# Design review: a nanobody against a Pedobacter DUF1902 protein

The target is a DUF1902 domain-containing protein from Pedobacter.

Target sequence: MKLSDYPSNKTVFSTIYVTRKNAPLTYVSIDEDGDIQALSDDEAEMEEAVIITVEQLLSIDPSLKTIDDIHNGASYDKDPESDIWVKS

Starting nanobody (VHH), numbered sequentially along the chain: QVQLQESGGGLVQPGGSLRLSCSASGSFYKIVMAGWYRQALGKQRELVANIFATPRPRYIDSVKGRFTISRDNAKNMVYLQMNSLKPEDTAVYFCNALFVSPRNPTVLDHYWGQGTQVTVSS

Predicted complex (target, then binder):
Amino acid sequence: MKLSDYPSNKTVFSTIYVTRKNAPLTYVSIDEDGDIQALSDDEAEMEEAVIITVEQLLSIDPSLKTIDDIHNGASYDKDPESDIWVKS
Amino acid sequence: QVQLQESGGGLVQPGGSLRLSCSASGSFYKIVMAGWYRQALGKQRELVANIFATPRPRYIDSVKGRFTISRDNAKNMVYLQMNSLKPEDTAVYFCNALFVSPRNPTVLDHYWGQGTQVTVSS
């Protein structure tokens, strides 16, 4: 399964560092309920959390399209220099 | 609507350990993010640790290696295991969490606990 297989309006929890401050995305996870988190290495506080869509997430970081084994309970770390996602 | 209740604070000697607990109750879909803040007498409140729904904990430098944040999603509990305690860790510790609204999955609601005192003294 790829992230693009979700509905385009599927909600993603992220931070303003990723969505507004151009911080590199370094971590993506899907929990057992199918809820998605997408984070940078920045230490975000509660007020800095935001909800976006999968469509917005894929626009922010197109390298996410290379992950083809998405499932509930999966997580991935990215090397920001290589854009390679590695299952954690 | 949502209540956070801390427990586990107290008086401990330097080098000792405490485990703080935070229980979430009320009307919500899911805890997205949880954290612990602390406020020492006469200082501003500061972040200690936070964690998203999956295990990606973050810590301030002064507690790395000594404190561990964790959560039990089934019980809606958040924990802070505090080891190798130092006098400078003396503060009121507040639980803080971000919840998905039960009425609108695009809305995040933010709540604080009332705090629990931790005192590290020889």

All structures and binding outcomes here come from computation, and none has been measured.

## 1. Lys30Tyr/Arg56Ala

The Lys30Tyr/Arg56Ala mutant is predicted to bind the target far worse than the starting design. In the parent sequence, Lys30 of CDR1 forms salt bridges with the target's Asp31, Asp33 and Asp35, while Arg56 of CDR2 lies against target Tyr27 and pairs with Asp41 and Asp77. The mutant cannot be placed reliably on the target, so its contacts are unknown. Removing positive charges from an acidic interface is a plausible cause, but neither substitution can be blamed individually. Both are discarded.

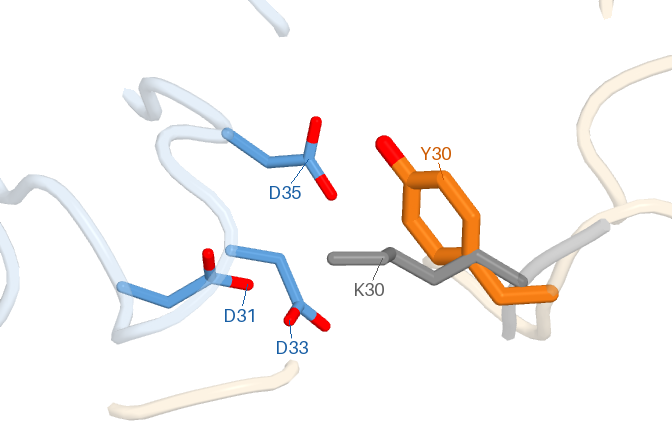
Lys30Tyr beside target Asp31, Asp33 and Asp35, with the old side chain in gray, the new one in orange and target residues in blue. Dashes in these pictures mark polar contacts in a single prediction; the discussion ignores those that don't recur across predictions.

## 2. Val100Lys

The predicted verdict on Val100Lys, in CDR3, is essentially unchanged binding. Valine rests against the target's Phe13, whereas lysine reaches Asp35 to form a salt bridge. The new charge pair may simply offset the lost nonpolar contact, and the parent sequence stays.

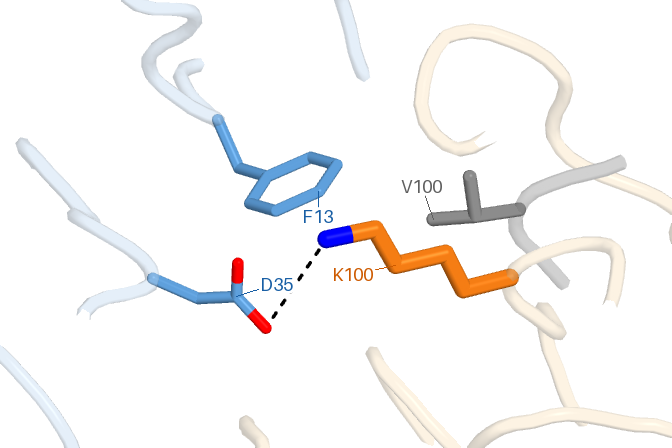
Val100Lys with target Phe13 and Asp35.

## 3. Leu108Lys

After Leu108Lys, in CDR3, the binder is expected to hold the target about as tightly as the parent sequence does. Leucine touches target Phe13 and Ile51. Lysine keeps the Ile51 contact and trades Phe13 for a hydrogen bond to the backbone of Ala49. Elsewhere, binder Tyr29 and Leu98 gain contacts, while Arg56 loses its salt bridge to target Asp41. These changes appear to balance, and leucine is kept.

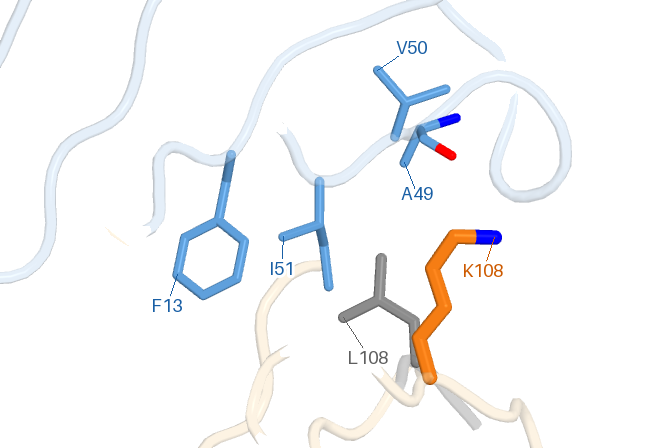
Leu108Lys with target Phe13, Ala49, Val50 and Ile51.

## 4. Leu108Ile

What Leu108Ile does, in the model, is leave binding as it was. The branched isomer still meets target Ile51 but no longer Phe13, and binder Leu98 picks up target Met46. As with lysine, losing Phe13 from this position carries no evident net cost. The parent sequence is retained.

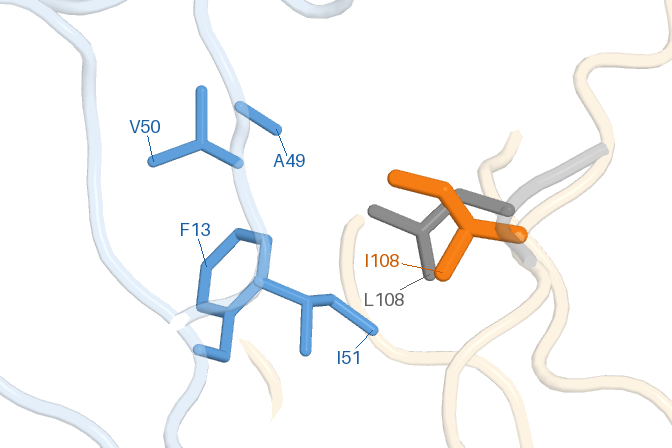
Leu108Ile with target Phe13, Ala49, Val50 and Ile51.

## 5. Gly35Arg/Asn50Arg

The Gly35Arg/Asn50Arg mutant is predicted to bind about as well as the parent sequence. Gly35 in CDR1 only grazes target Met46, and Asn50 in CDR2 hydrogen-bonds to the backbone of target Ala44. Both arginines bond to that backbone, with Arg35 also lying along Met46 and pairing with Glu45, and Arg50 pairing with Glu43.

The charges suit this acidic loop of the target, yet bring no gain, perhaps because exposed salt bridges barely repay the cost of shedding water and immobilizing long side chains. Neither substitution is kept.

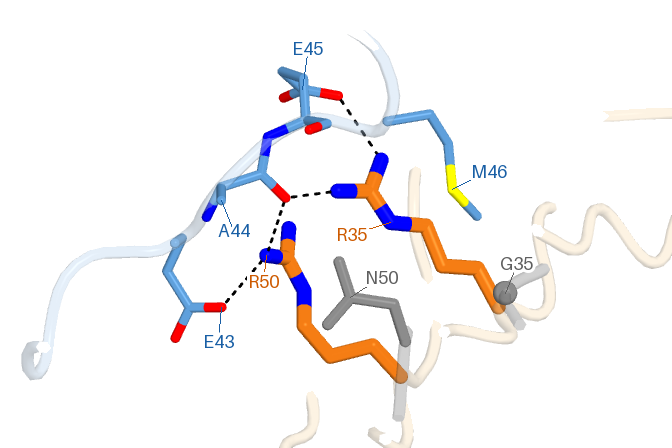
Gly35Arg/Asn50Arg with target Glu43, Ala44, Glu45 and Met46.

## 6. Ala53Phe/His110Asn

The predicted verdict on Ala53Phe/His110Asn is greatly improved binding. Ala53 in CDR2 scarcely reaches target Asp31 and Gln37. Phenylalanine spreads across Phe13, Asp31, Asp35 and Gln37 on the target's strands, and the backbones of binder residues 53 and 54 now hydrogen-bond to Gln37. In CDR3, His110 lies against target Met46 and Glu47, while asparagine only brushes Met46.

Filling the space at position 53 with a ring is the likelier source of the gain, although this mutant does not separate the substitutions. Both enter the parent sequence.

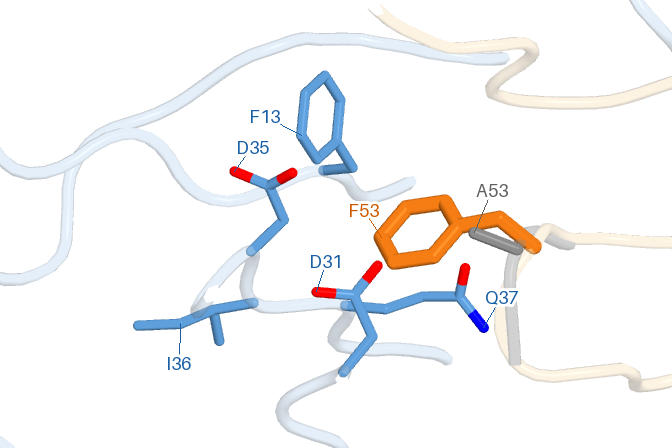
Ala53Phe with target Phe13, Asp31, Asp35, Ile36 and Gln37.

## 7. Asn110Ile

With Asn110Ile, the binder's predicted hold on the target is about as tight as that of the parent sequence. Isoleucine restores contact with Met46 and Glu47 in the target's helix, while binder Leu108 loses touch with target Ala49. Contact from position 110 therefore seems to matter little, and asparagine stays.

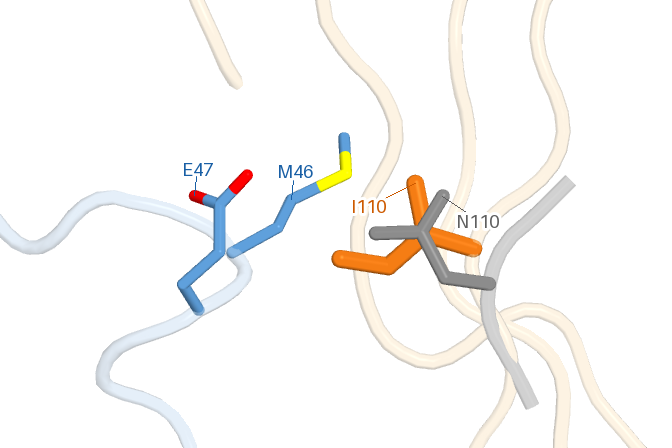
Asn110Ile with target Met46 and Glu47.

## 8. Phe53Asp

What Phe53Asp does is sharply reduce predicted binding. Aspartate still touches target Gln37, but gives up the ring's contacts with Phe13 and Asp35 and puts a negative charge beside Asp31. The neighboring binder Thr54 also loses its hydrogen bonds to target Ser29 and Gln37. Lost surface coverage and charge repulsion probably both contribute, and Phe53 is retained.

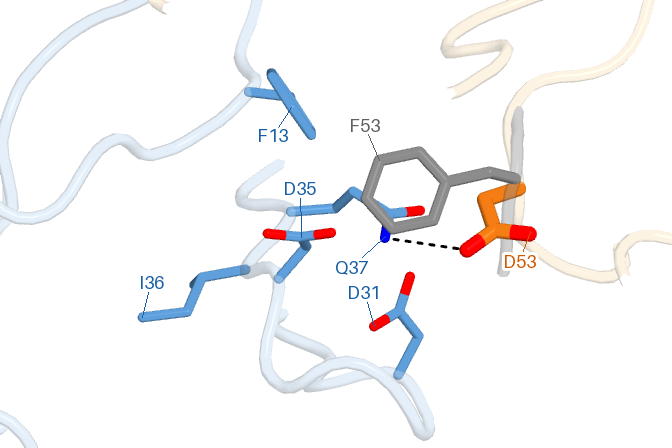
Phe53Asp with target Phe13, Asp31, Asp35, Ile36 and Gln37.

## 9. Phe52Gly

The Phe52Gly mutant, altered in CDR2, is expected to bind far worse. Phe52 covers Thr15, Gln37 and Leu39 on the target's strands, whereas glycine makes only marginal contact with Gln37. Binder Thr54 again loses its hydrogen bond to target Ser29. Removing the ring presumably leaves a gap and may loosen the loop, so the parent sequence stands.

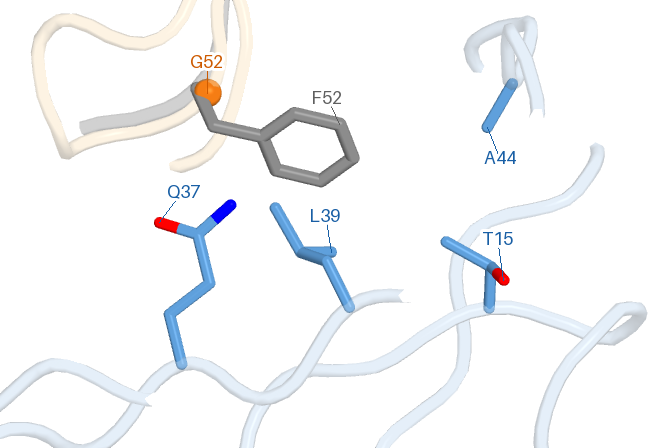
Phe52Gly with target Thr15, Gln37, Leu39 and Ala44.

## 10. Phe53Arg

For Phe53Arg, the computed verdict is greatly reduced binding. Arginine forms salt bridges with target Asp31 and Asp33 and keeps the backbone hydrogen bond to Gln37, but the ring's broad contact, including Phe13, is gone. Binder Tyr29 loses its hold on target Asp35, and binder Lys30 its salt bridge to Asp31.

Arginine may be competing for acids that CDR1 already engages. Since both charges fare badly here, the site seems to favor a nonpolar ring, and phenylalanine stays.

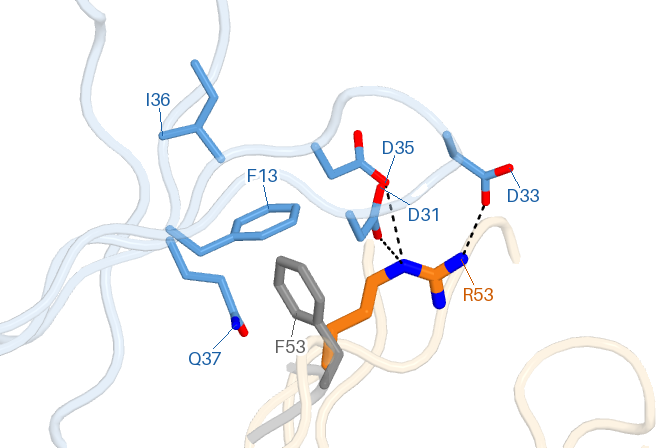
Phe53Arg with target Phe13, Asp31, Asp33, Asp35 and Gln37.

## 11. Phe53Tyr/Leu108Thr

After Phe53Tyr/Leu108Thr, the binder is predicted to hold the target far more loosely than the parent sequence does. Tyr53 keeps only the contact with target Asp31, losing Phe13, Asp35 and Gln37. Thr108 just skims target Ile51, where leucine lies against Phe13, Ala49 and Ile51. A poorly accommodated hydroxyl at 53, a shorter side chain at 108, or both could be responsible. Neither is carried forward.

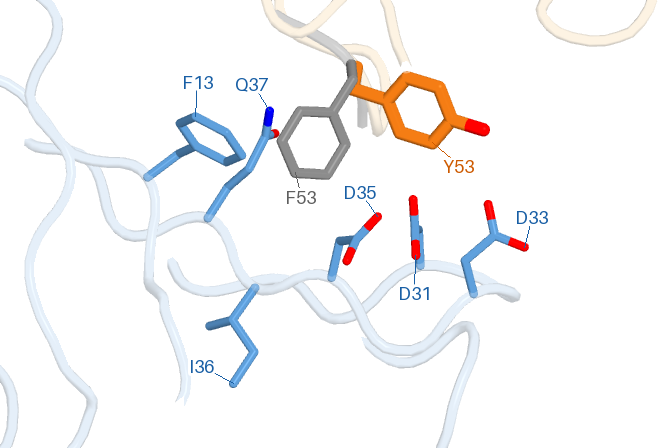
Phe53Tyr with target Phe13, Asp31, Asp33, Asp35 and Gln37.

## 12. Lys30Ile

The modelled effect of Lys30Ile is to reduce binding greatly. Isoleucine still leans on target Asp35 but cannot replace lysine's salt bridges to Asp31, Asp33 and Asp35. This single substitution points to a need for positive charge at the aspartate cluster, consistent with the earlier mutant containing Lys30Tyr. Lysine is kept.

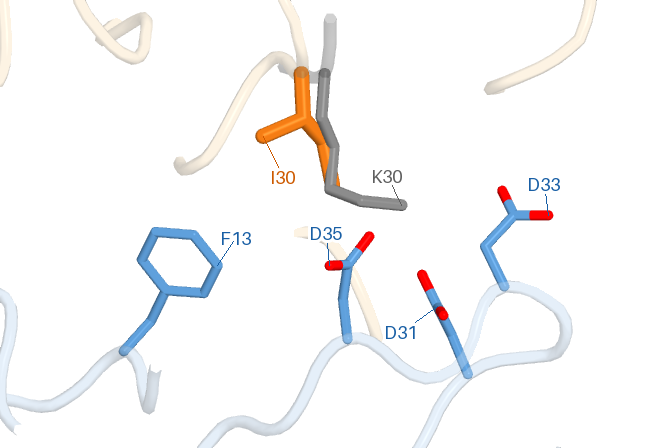
Lys30Ile with target Phe13, Asp31, Asp33 and Asp35.

## 13. Val32Met

The Val32Met mutant, altered in CDR1, is predicted to bind the target better. Both side chains touch target Phe13, so the visible difference lies in their surroundings: binder Met33 and Phe52 now meet Phe13 too, while Val100 withdraws from it. The longer, flexible methionine may let the binder close more snugly around that ring. Met32 joins the parent sequence.

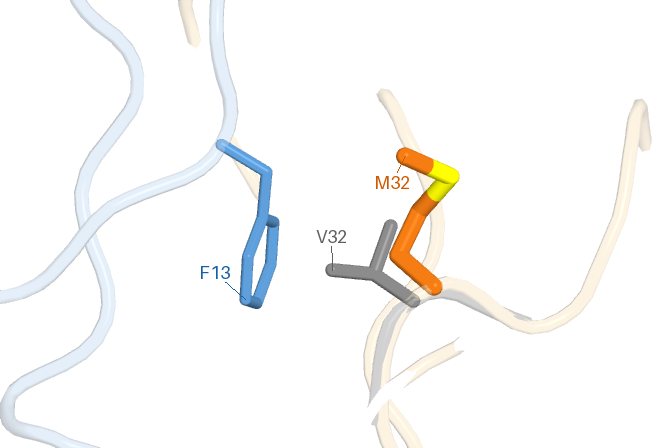
Val32Met with target Phe13.

## 14. Phe53Tyr/Thr54Ile

The predicted verdict on Phe53Tyr/Thr54Ile, both in CDR2, is much weaker binding. Tyr53 again touches only target Asp31. Ile54 gives up threonine's hydrogen bond to target Ser29, but lies against Ser29, Ile30, Asp31 and Gln37 and keeps the backbone bond to Gln37. Tyrosine is the suspect, having lost the same contacts in both poorly performing mutants that contain it. The parent sequence is unchanged.

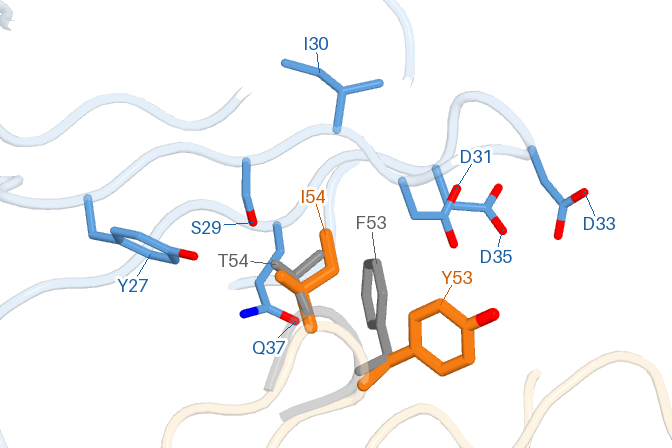
Phe53Tyr/Thr54Ile with target Ser29, Ile30, Asp31, Asp35 and Gln37.

## 15. Phe52Trp/Thr54Ile

After Phe52Trp/Thr54Ile, the binder is expected to grip the target about as tightly as the parent sequence does. Tryptophan keeps phenylalanine's contacts with target Thr15, Gln37 and Leu39 and exchanges Phe13 for Ala49, while Ile54 sits as in the previous mutant. Binder Val100 regains target Phe13, but Met33 loses it, Phe53 loses its backbone bond to Gln37, and Arg56 its salt bridge to Asp77. The substitutions could be individually neutral or could cancel, and the pair is not adopted.

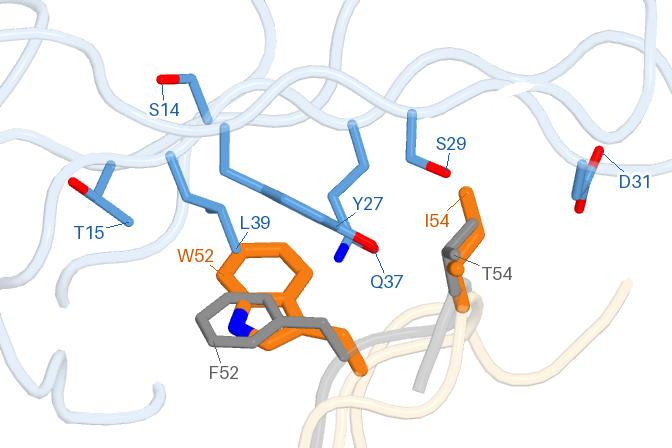
Phe52Trp/Thr54Ile with target Thr15, Ser29, Asp31, Gln37 and Leu39.

## 16. Val100Leu

What Val100Leu does is reduce predicted binding. In this parent sequence valine only grazes target Ile51, and so does leucine. Farther away, binder Thr54 gains contacts with target Asp31 and Gln37, while framework Leu47 and Lys64 lose theirs with target Glu45 and Glu43, respectively. The local contacts do not explain the decline, and valine stays.

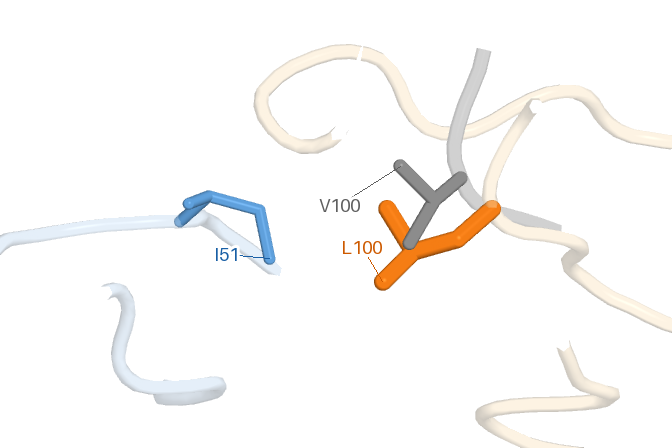
Val100Leu with target Ile51.

## 17. Thr54Ile

The Thr54Ile mutant is predicted to bind better than the parent sequence. Isoleucine extends threonine's contact with target Ser29 to Ile30, Asp31 and Gln37, and preserves the backbone bond to Gln37. The wider coverage apparently outweighs the lost hydrogen bond to Ser29. Elsewhere, target Glu45 loses a hydrogen bond from binder Tyr37 and gains a salt bridge from Arg58.

Ile54 is carried forward. Its benefit alone implies that Phe53Tyr causes the large loss in mutant 14, and that Phe52Trp offsets the gain in mutant 15.

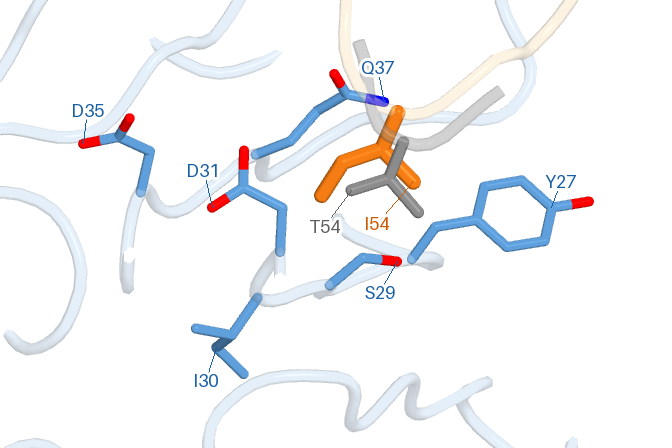
Thr54Ile with target Ser29, Ile30, Asp31 and Gln37.

## 18. Ile54Gln/Ala97Tyr

The computed verdict on Ile54Gln/Ala97Tyr is greatly reduced binding. Glutamine still touches target Ser29 and Asp31 and keeps the backbone bond to Gln37, but loses close packing with Ile30 and Gln37, instead hydrogen-bonding to the Ile30 backbone. In CDR3, Tyr97 reaches target Met46 as faintly as alanine does. A polar side chain may cover the strands less well, or tyrosine may strain the nanobody itself; the effects cannot be separated. Both substitutions are dropped.

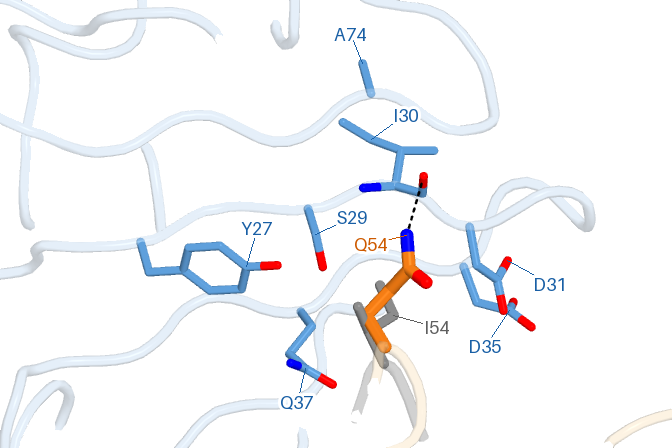
Ile54Gln with target Ser29, Ile30, Asp31 and Gln37.

## 19. Leu108Met

After Leu108Met, the binder is predicted to hold the target more loosely than the parent sequence does. Methionine keeps leucine's contacts with target Ala49, Val50 and Ile51, but not Phe13. Binder Met33 and Phe52 also lose Phe13, although Val100 regains it. Lysine and isoleucine gave up Phe13 without penalty in an earlier background, so the wider rearrangement is a likelier cause than that one contact. Leu108 is retained.

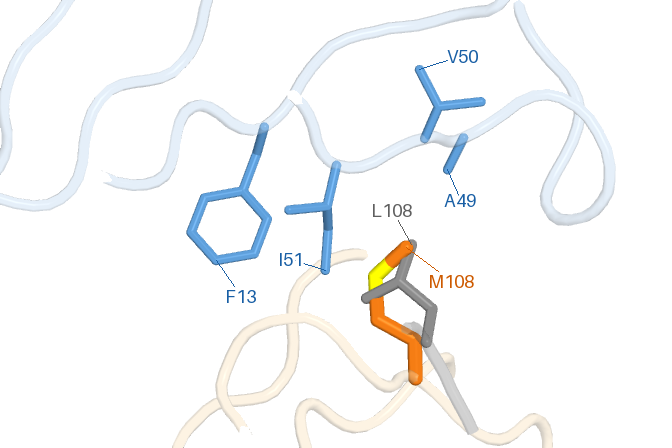
Leu108Met with target Phe13, Ala49, Val50 and Ile51.

The best design overall is mutant 17, which carries Val32Met/Ala53Phe/Thr54Ile/His110Asn and is predicted to bind far better than the starting nanobody, with a confidently modelled interface.

Final sequence: QVQLQESGGGLVQPGGSLRLSCSASGSFYKIMMAGWYRQALGKQRELVANIFFIPRPRYIDSVKGRFTISRDNAKNMVYLQMNSLKPEDTAVYFCNALFVSPRNPTVLDNYWGQGTQVTVSS

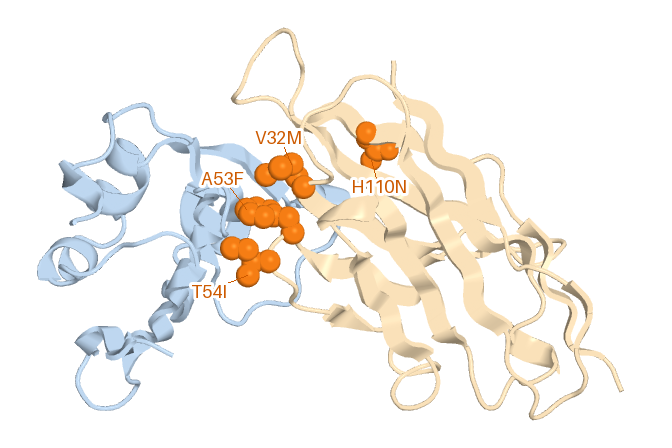
The final complex, with the target in pale blue, the binder in pale orange and the side chains that differ from the start as orange spheres.

## What this target wants from a binder

The predictions favor close nonpolar coverage of the target's strands, led by CDR2. Binder Phe52 covers target Phe13, Thr15, Gln37 and Leu39, and Phe53 spans Phe13, Asp31, Asp35 and Gln37. Position 52 needs bulk, though tryptophan appears to fit less well than phenylalanine. At 53, phenylalanine is strongly preferred to aspartate, arginine and even tyrosine. At 54, isoleucine's coverage of the target from Ser29 to Asp31 is favored over threonine's hydrogen bond.

In CDR1, the predictions favor methionine at 32, against target Phe13, and a positive charge at 30, where lysine meets target Asp31, Asp33 and Asp35. Neutralizing that lysine is best avoided, but new salt bridges from binder positions 35, 50 and 100 bring no predicted gain in the mutants tried.

CDR3 offers less room for improvement. Leu108, against target Phe13 and Ala49 to Ile51, is matched by lysine and isoleucine in the starting background, and position 110 accepts asparagine or isoleucine. Methionine at 108 and leucine at 100 are both predicted to weaken binding, so nonpolar character alone is not enough: this target appears to reward side chains that fit its strands closely and leave the neighboring contacts around Phe13 intact.